Designing a nanobody against Dielma fastidiosa RidA

The target was the enamine deaminase RidA (YjgF/YER057c/UK114 family) from Dielma fastidiosa.

Target sequence: MLKIDRIDSSKGASRIVKYNGIAYFTGHSARPGFKTLKEQTAAVLARYDELFAQHGLKKENIIVMNAYLADIKMIDEFNEVYEAWIDGVYAPAGVAVEAKPMGENNLLELQFNVAYDESEEA

Starting nanobody, numbered sequentially rather than by an antibody scheme: EVQLVESGGGLVQAGGSLRLFCAASGFTFSKLSMAWLRQAPGKRREWVALISTTGFTAYADSVKDRFTISRDNAKNTVSLQMNSLKPEDTAIYFCARSTDDDDWLWGQGTQVTVSS

Computed backbone of the complex, before any changes:
Amino acid sequence: MLKIDRIDSSKGASRIVKYNGIAYFTGHSARPGFKTLKEQTAAVLARYDELFAQHGLKKENIIVMNAYLADIKMIDEFNEVYEAWIDGVYAPAGVAVEAKPMGENNLLELQFNVAYDESEEA
Amino acid sequence: EVQLVESGGGLVQAGGSLRLFCAASGFTFSKLSMAWLRQAPGKRREWVALISTTGFTAYADSVKDRFTISRDNAKNTVSLQMNSLKPEDTAIYFCARSTDDDDWLWGQGTQVTVSS
Repeated sequence: MLKIDRIDSSKGASRIVKYNGIAYFTGHSARPGFKTLKEQTAAVLARYDELFAQHGLKKENIIVMNAYLADIKMIDEFNEVYEAWIDGVYAPAGVAVEAKPMGENNLLELQFNVAYDESEEA
Repeated sequence: EVQLVESGGGLVQAGGSLRLFCAASGFTFSKLSMAWLRQAPGKRREWVALISTTGFTAYADSVKDRFTISRDNAKNTVSLQMNSLKPEDTAIYFCARSTDDDDWLWGQGTQVTVSS
């Protein structure tokens, strides 16, 4: 029987799905009230720091990063904040593409896949 | 009960410095991002700085290199060092914590007034 752990599930999505040593996160955007891409990026990354701490996951174990930017020409602003956040940690495989994120004012949606040690699961 | 109590505000001349403090209680402080917001007269509340659970910091462009956010998880405090203050920094400053629904809860605020 497959062991699939679904965390913070709603009707159509789970915030985190753990399977076979990988935690798959839903995409996250910043709350309303963050105006610029840099502000929204910082808010989303801080949210991921919270989620990692809450679920025993480590930033150093991120294996995939997917970034969806409303305007890909702003990639340097995203990279400035993201690279500061990931500094001192092994970089994941990653992609950044242009797409319209869900949500009225969202300039970014960001998704991570994170490896974890199954033997540490209770 | 969740409480965020700001202090350290006051009147300062342009070019001066102030340090704001926030005492937090009623939640697991070390597991949440903290922030400072501000609201100038007649304007919307705006984000100033944040600090994540691991110490990652970010700043609004208008305060970058002048303001420094820090946290002390042992004391459940957040502080904001404000240097090279400008009249445009005049505002009520709010300490804020993140919420599970991707929002902020903030305190009552502390007034900072920068005179020319």

All structures and binding outcomes here were computed, and none was checked by experiment.

Step 1. T54S, in CDR2, gave a better predicted binder. Threonine had hydrogen-bonded to target D49 and rested against it. Serine kept the bond without the packing, suggesting that the hydroxyl was the useful part and the methyl dispensable. T54S entered the working design.

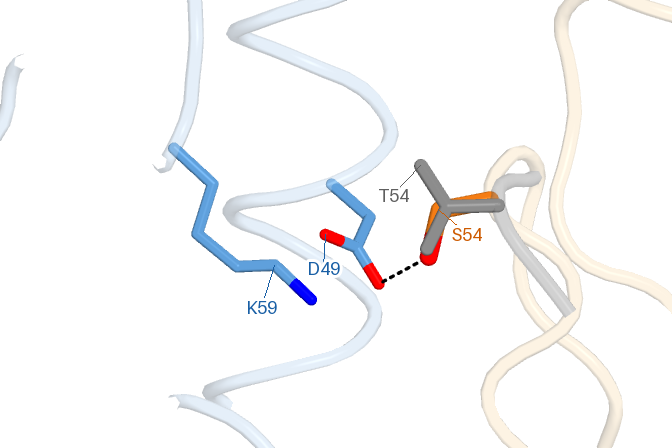
T54S near target D49 and K59, with the old side chain gray, the new one orange and target residues blue. These views use one predicted model apiece and draw its polar contacts as dashes; only those that persist from model to model count as bonds in the text.

Step 2. With T53G+D102N, predicted affinity decreased. In CDR2, T53 had bonded to the backbone of target D49 and packed against target E50, whereas glycine made no lasting contact. In CDR3, neutral N102 touched target R31 and R47 but replaced a salt bridge to R47 with a hydrogen bond. Either loss could have been responsible, and neither substitution was kept.

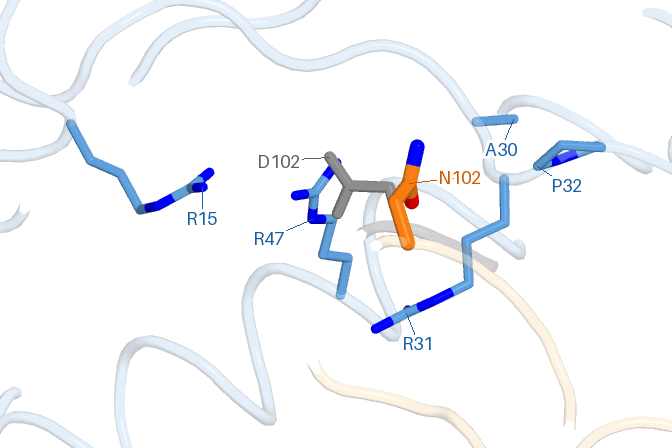
D102N beside target R15, R31 and R47.

Step 3. F56W+A58Y, both in CDR2, was expected to enhance affinity. F56 had lain against target A42 and W85, and the larger tryptophan also reached L45 and V81. A58 had only grazed target A42, while tyrosine covered K38, A42 and V81. Binder D61 also gained a salt bridge to target K38, though it sat near the like-charged E80. Fuller coverage of this largely nonpolar helical surface probably helped, and the pair was carried forward.

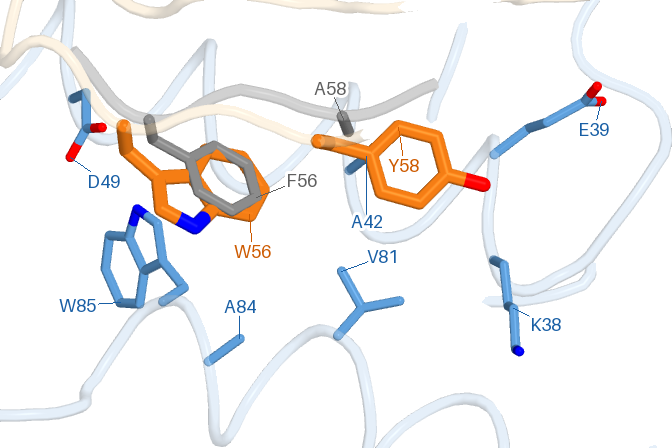
F56W+A58Y with target K38, A42, V81 and W85.

Step 4. Y58I+D100G made a much poorer predicted binder. Isoleucine still met target A42 and V81 but no longer reached K38. In CDR3, G100 lost the backbone hydrogen bond that D100 had made to target R47. Glycine has the backbone atoms for that bond, so its flexibility may have unsettled the loop. The two effects could not be separated, and both substitutions were dropped.

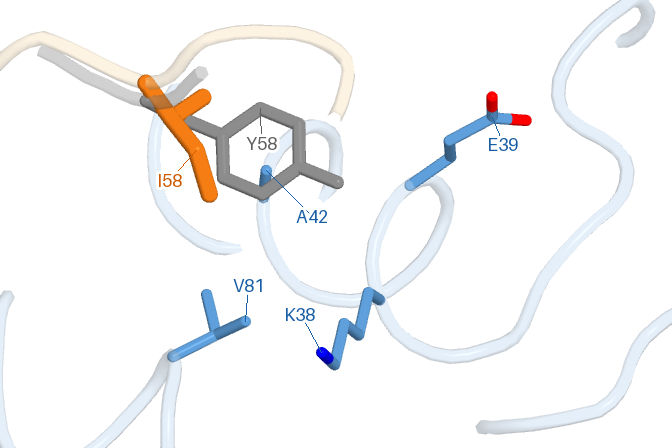
Y58I with target K38, E39, A42 and V81.

Step 5. Predicted affinity fell sharply with L50T+T53F, both in CDR2. Binder L50 had packed against target A46, and T53 against target E50 while bonding to the D49 backbone. The variant could not be placed reliably on the target, so there were no new contacts to explain the result. The working design stood.

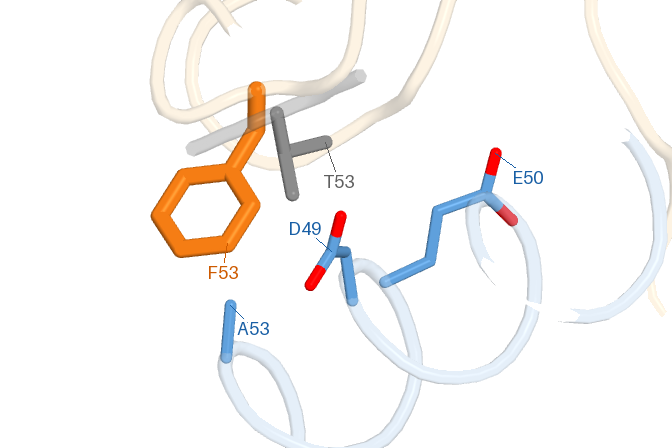
T53F near target D49, E50 and A53.

Step 6. S33R+D103L was expected to reduce affinity greatly. In CDR1, S33 had hydrogen-bonded to target E50 through both backbone and side chain. Arginine formed a salt bridge there instead, but brought its positive charge close to target R47. L103 in CDR3 largely gave up the aspartate's contact with target R31. Binder S98 also lost its bond to target E50, and binder D102 its salt bridges to target R15 and R47. The pair was discarded.

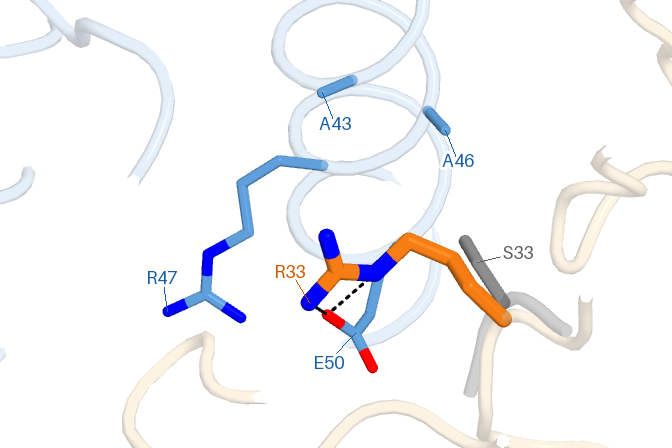
S33R among target A43, A46, R47 and E50.

Step 7. Predicted affinity increased with L32S+T53V. Position 32 in CDR1 only brushed target E50, whether leucine or serine. Valine, similar to threonine in shape, gave up the bond to the backbone of target D49 and packed against both D49 and E50. A snug fit may have mattered more than that bond, although L32S could also have contributed. Both joined the working design.

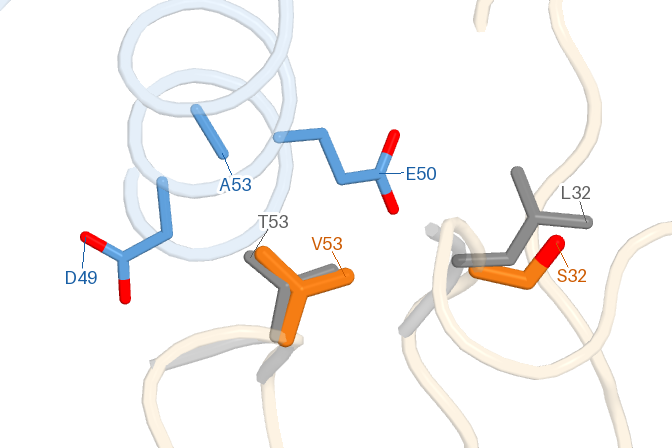
L32S+T53V near target D49, E50 and A53.

Step 8. V53Y alone produced a far poorer predicted binder. Tyrosine packed against target E50 and A53 but lost the contact valine had made with D49. The ring was probably too large to sit close against this part of the helix, and valine stayed.

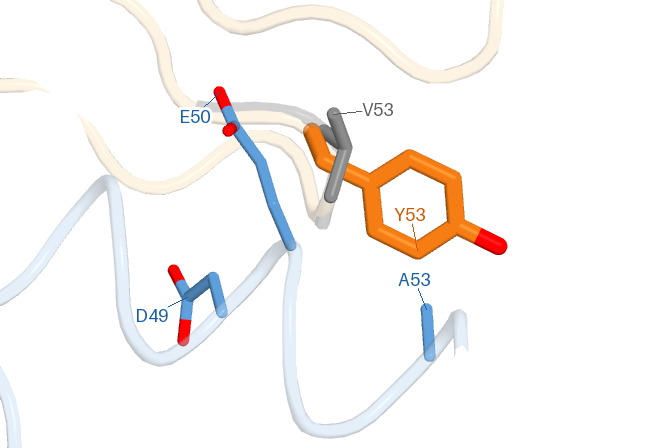
V53Y with target D49, E50 and A53.

Step 9. V53W+D100E caused a large decrease in predicted affinity. Tryptophan kept valine's packing on target D49 and E50, reached A53 and bonded to the D49 backbone, while E100 preserved the backbone bond to target R47. These contacts did not explain the decline, though bulk at binder position 53 was again a suspect. Neither substitution was retained.

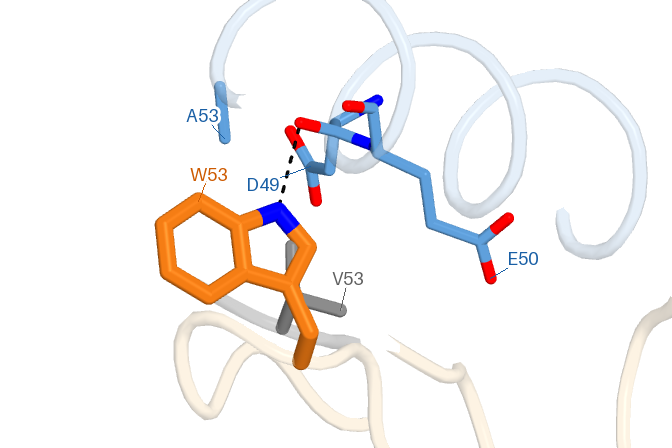
V53W with target D49, E50 and A53.

Step 10. S52G+Y58F, in CDR2, was expected to reduce affinity substantially. S52 had packed against target A46 and D49 and hydrogen-bonded to D49, but glycine scarcely reached D49. Binder S54 lost its bond to that aspartate too, and binder S33 its side-chain bond to target E50. Phenylalanine kept tyrosine's packing partners and added target E39, making S52G the likelier cause, though it was not tested alone. The pair was set aside.

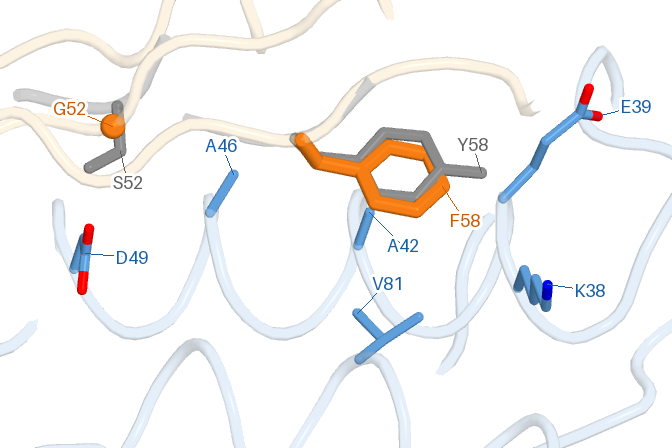
S52G+Y58F with target K38, A42, A46, D49 and V81.

Step 11. With Y58E, the nanobody became a much poorer predicted binder. Of tyrosine's target partners K38, A42 and V81, glutamate touched only A42, and it formed no salt bridge with the lysine. This patch appeared to suit a broad ring better than a negative charge, so Y58 remained.

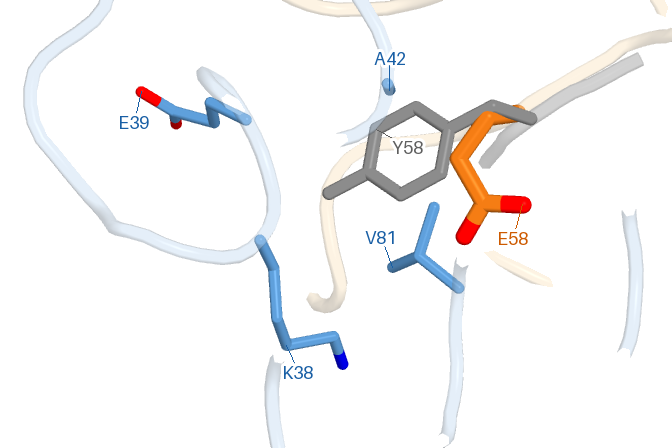
Y58E with target K38, E39, A42 and V81.

Step 12. Predicted affinity dropped steeply with S98V+D103E in CDR3. Valine packed against target A43 and A46 but could not replace serine's hydrogen bond to E50, and binder S33 lost its side-chain bond to the same glutamate. E103 exchanged packing on target R31 for a backbone bond, and the salt bridge from binder D61 to target K38 disappeared. Depriving E50 of hydroxyl partners was one plausible cause. Both substitutions were dropped.

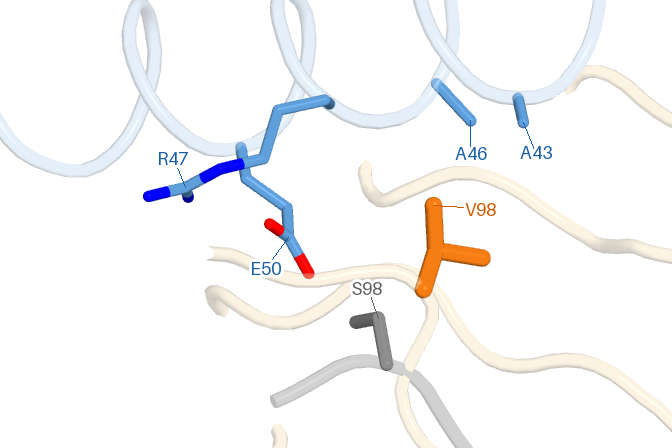
S98V among target A43, A46, R47 and E50.

Step 13. V53E was expected to reduce affinity severely. Like tyrosine, glutamate touched target E50 and A53 and lost valine's packing on D49. It also placed a negative charge beside two acidic target residues, which may have compounded a poor fit. V53 was kept.

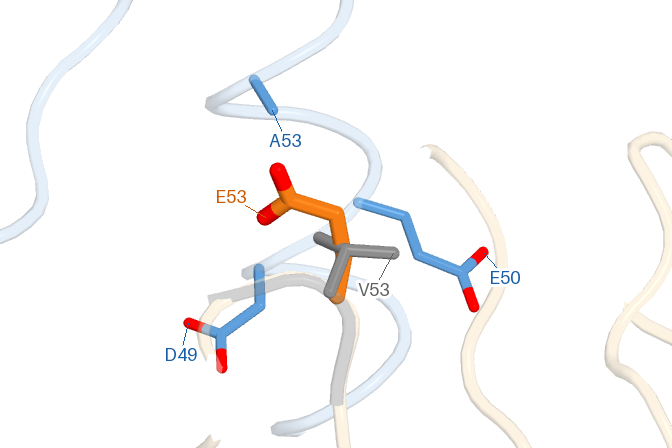
V53E with target D49, E50 and A53.

Step 14. S33R, this time alone, yielded a far poorer predicted binder. Arginine again traded serine's hydrogen bonds to target E50 for a salt bridge and pressed against target A46 and the like-charged R47. Binder D102 lost its salt bridge to target R15. Arginine was thus unfavorable even without D103L, probably through crowding and repulsion, and S33 stayed.

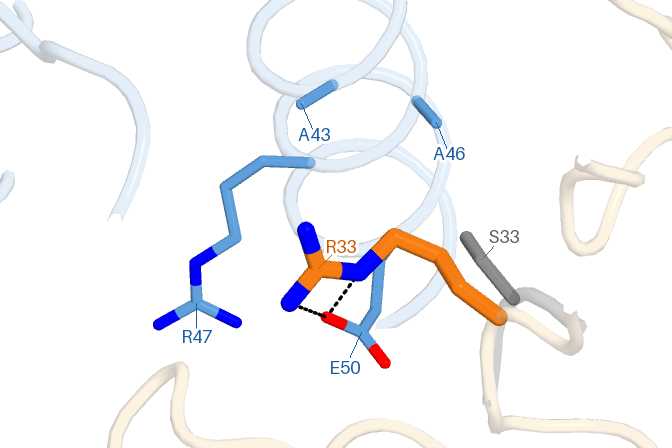
S33R with target A43, A46, R47 and E50.

Step 15. D100E left predicted affinity essentially unchanged. Both residues bonded to target R47 through their backbone, which may explain why the extra methylene mattered little. This pointed to V53W as the main liability in step 9. The working design kept D100.

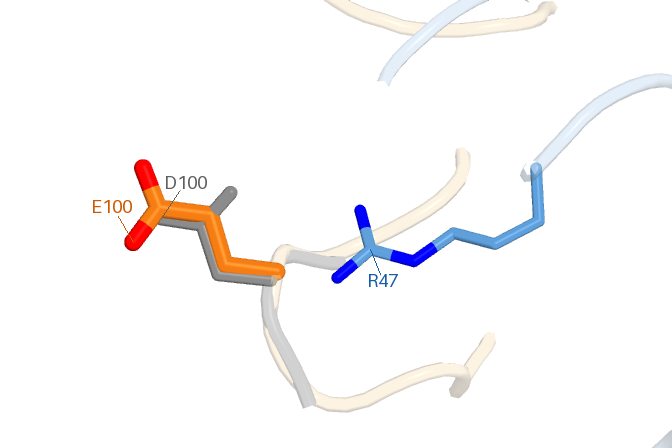
D100E beside target R47.

Step 16. S33A+D100L lowered predicted affinity. Alanine kept the backbone bond to target E50 but had no hydroxyl for the side-chain bond. Leucine kept the backbone bond to target R47, while removing a negative charge near it. The missing hydroxyl was a likely contributor, though not an isolated one, and neither substitution was adopted.

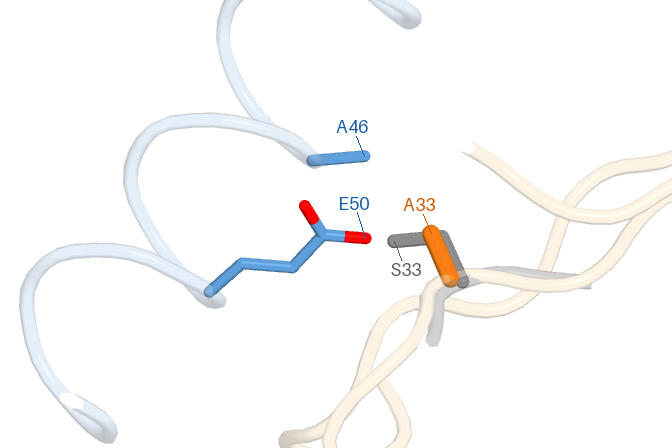
S33A with target A46 and E50.

Step 17. S33I was a poorer predicted binder. Isoleucine packed against target A46 and E50 in place of serine's hydrogen bonds. CDR3 contacts shifted too, as D100 lost its backbone bond to target R47 and the bonding to target R31 rearranged. Nonpolar packing apparently did not make up for the lost bonds, and serine remained.

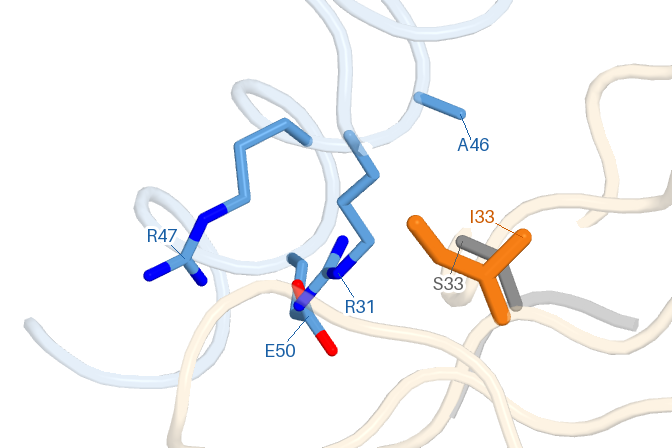
S33I with target R31, A46, R47 and E50.

The best design overall came from step 7 and carried L32S+T53V+T54S+F56W+A58Y. It was a far better predicted binder than the starting nanobody, with a confidently modelled interface.

Final sequence: EVQLVESGGGLVQAGGSLRLFCAASGFTFSKSSMAWLRQAPGKRREWVALISVSGWTYYADSVKDRFTISRDNAKNTVSLQMNSLKPEDTAIYFCARSTDDDDWLWGQGTQVTVSS

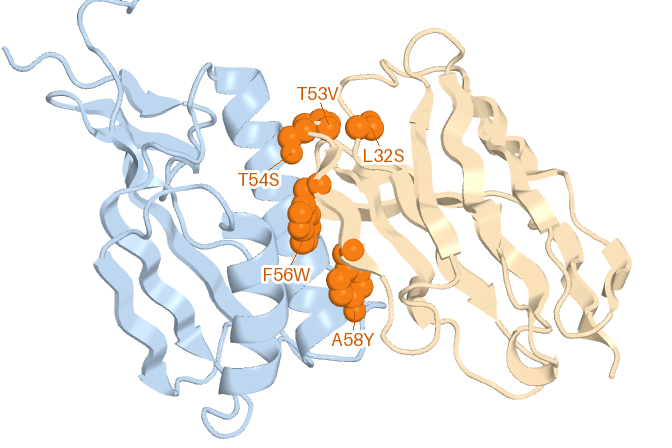
The final complex, with the target pale blue, the binder pale orange and side chains that differ from the start as orange spheres.

For this target, the predictions favored large aromatics over the helical patch formed by target K38, A42, L45, V81 and W85, supplied by binder W56 and Y58. Around the acidic target residues D49 and E50 they favored small side chains: binder S52 and S54 bonding to D49, S33 and S98 bonding to E50, and a compact V53 resting against both.

They also favored keeping an acidic CDR3 opposite target R15, R31 and R47, with binder D102 making the salt bridges and either aspartate or glutamate at binder position 100. Binder W47 and W104 against target F34, binder L50 against target A46 and binder D61 paired with target K38 completed the modelled interface, though their individual worth was not established.

The clearest things to avoid in the binder, by these predictions, were a large ring or an acid at position 53, an acid at 58, and arginine or isoleucine at 33. Glycine at 52, 53 or 100 and valine at 98 also fared poorly, but only in paired substitutions. An added salt bridge or extra packing was not expected to improve affinity where it displaced the small serines' hydrogen bonds.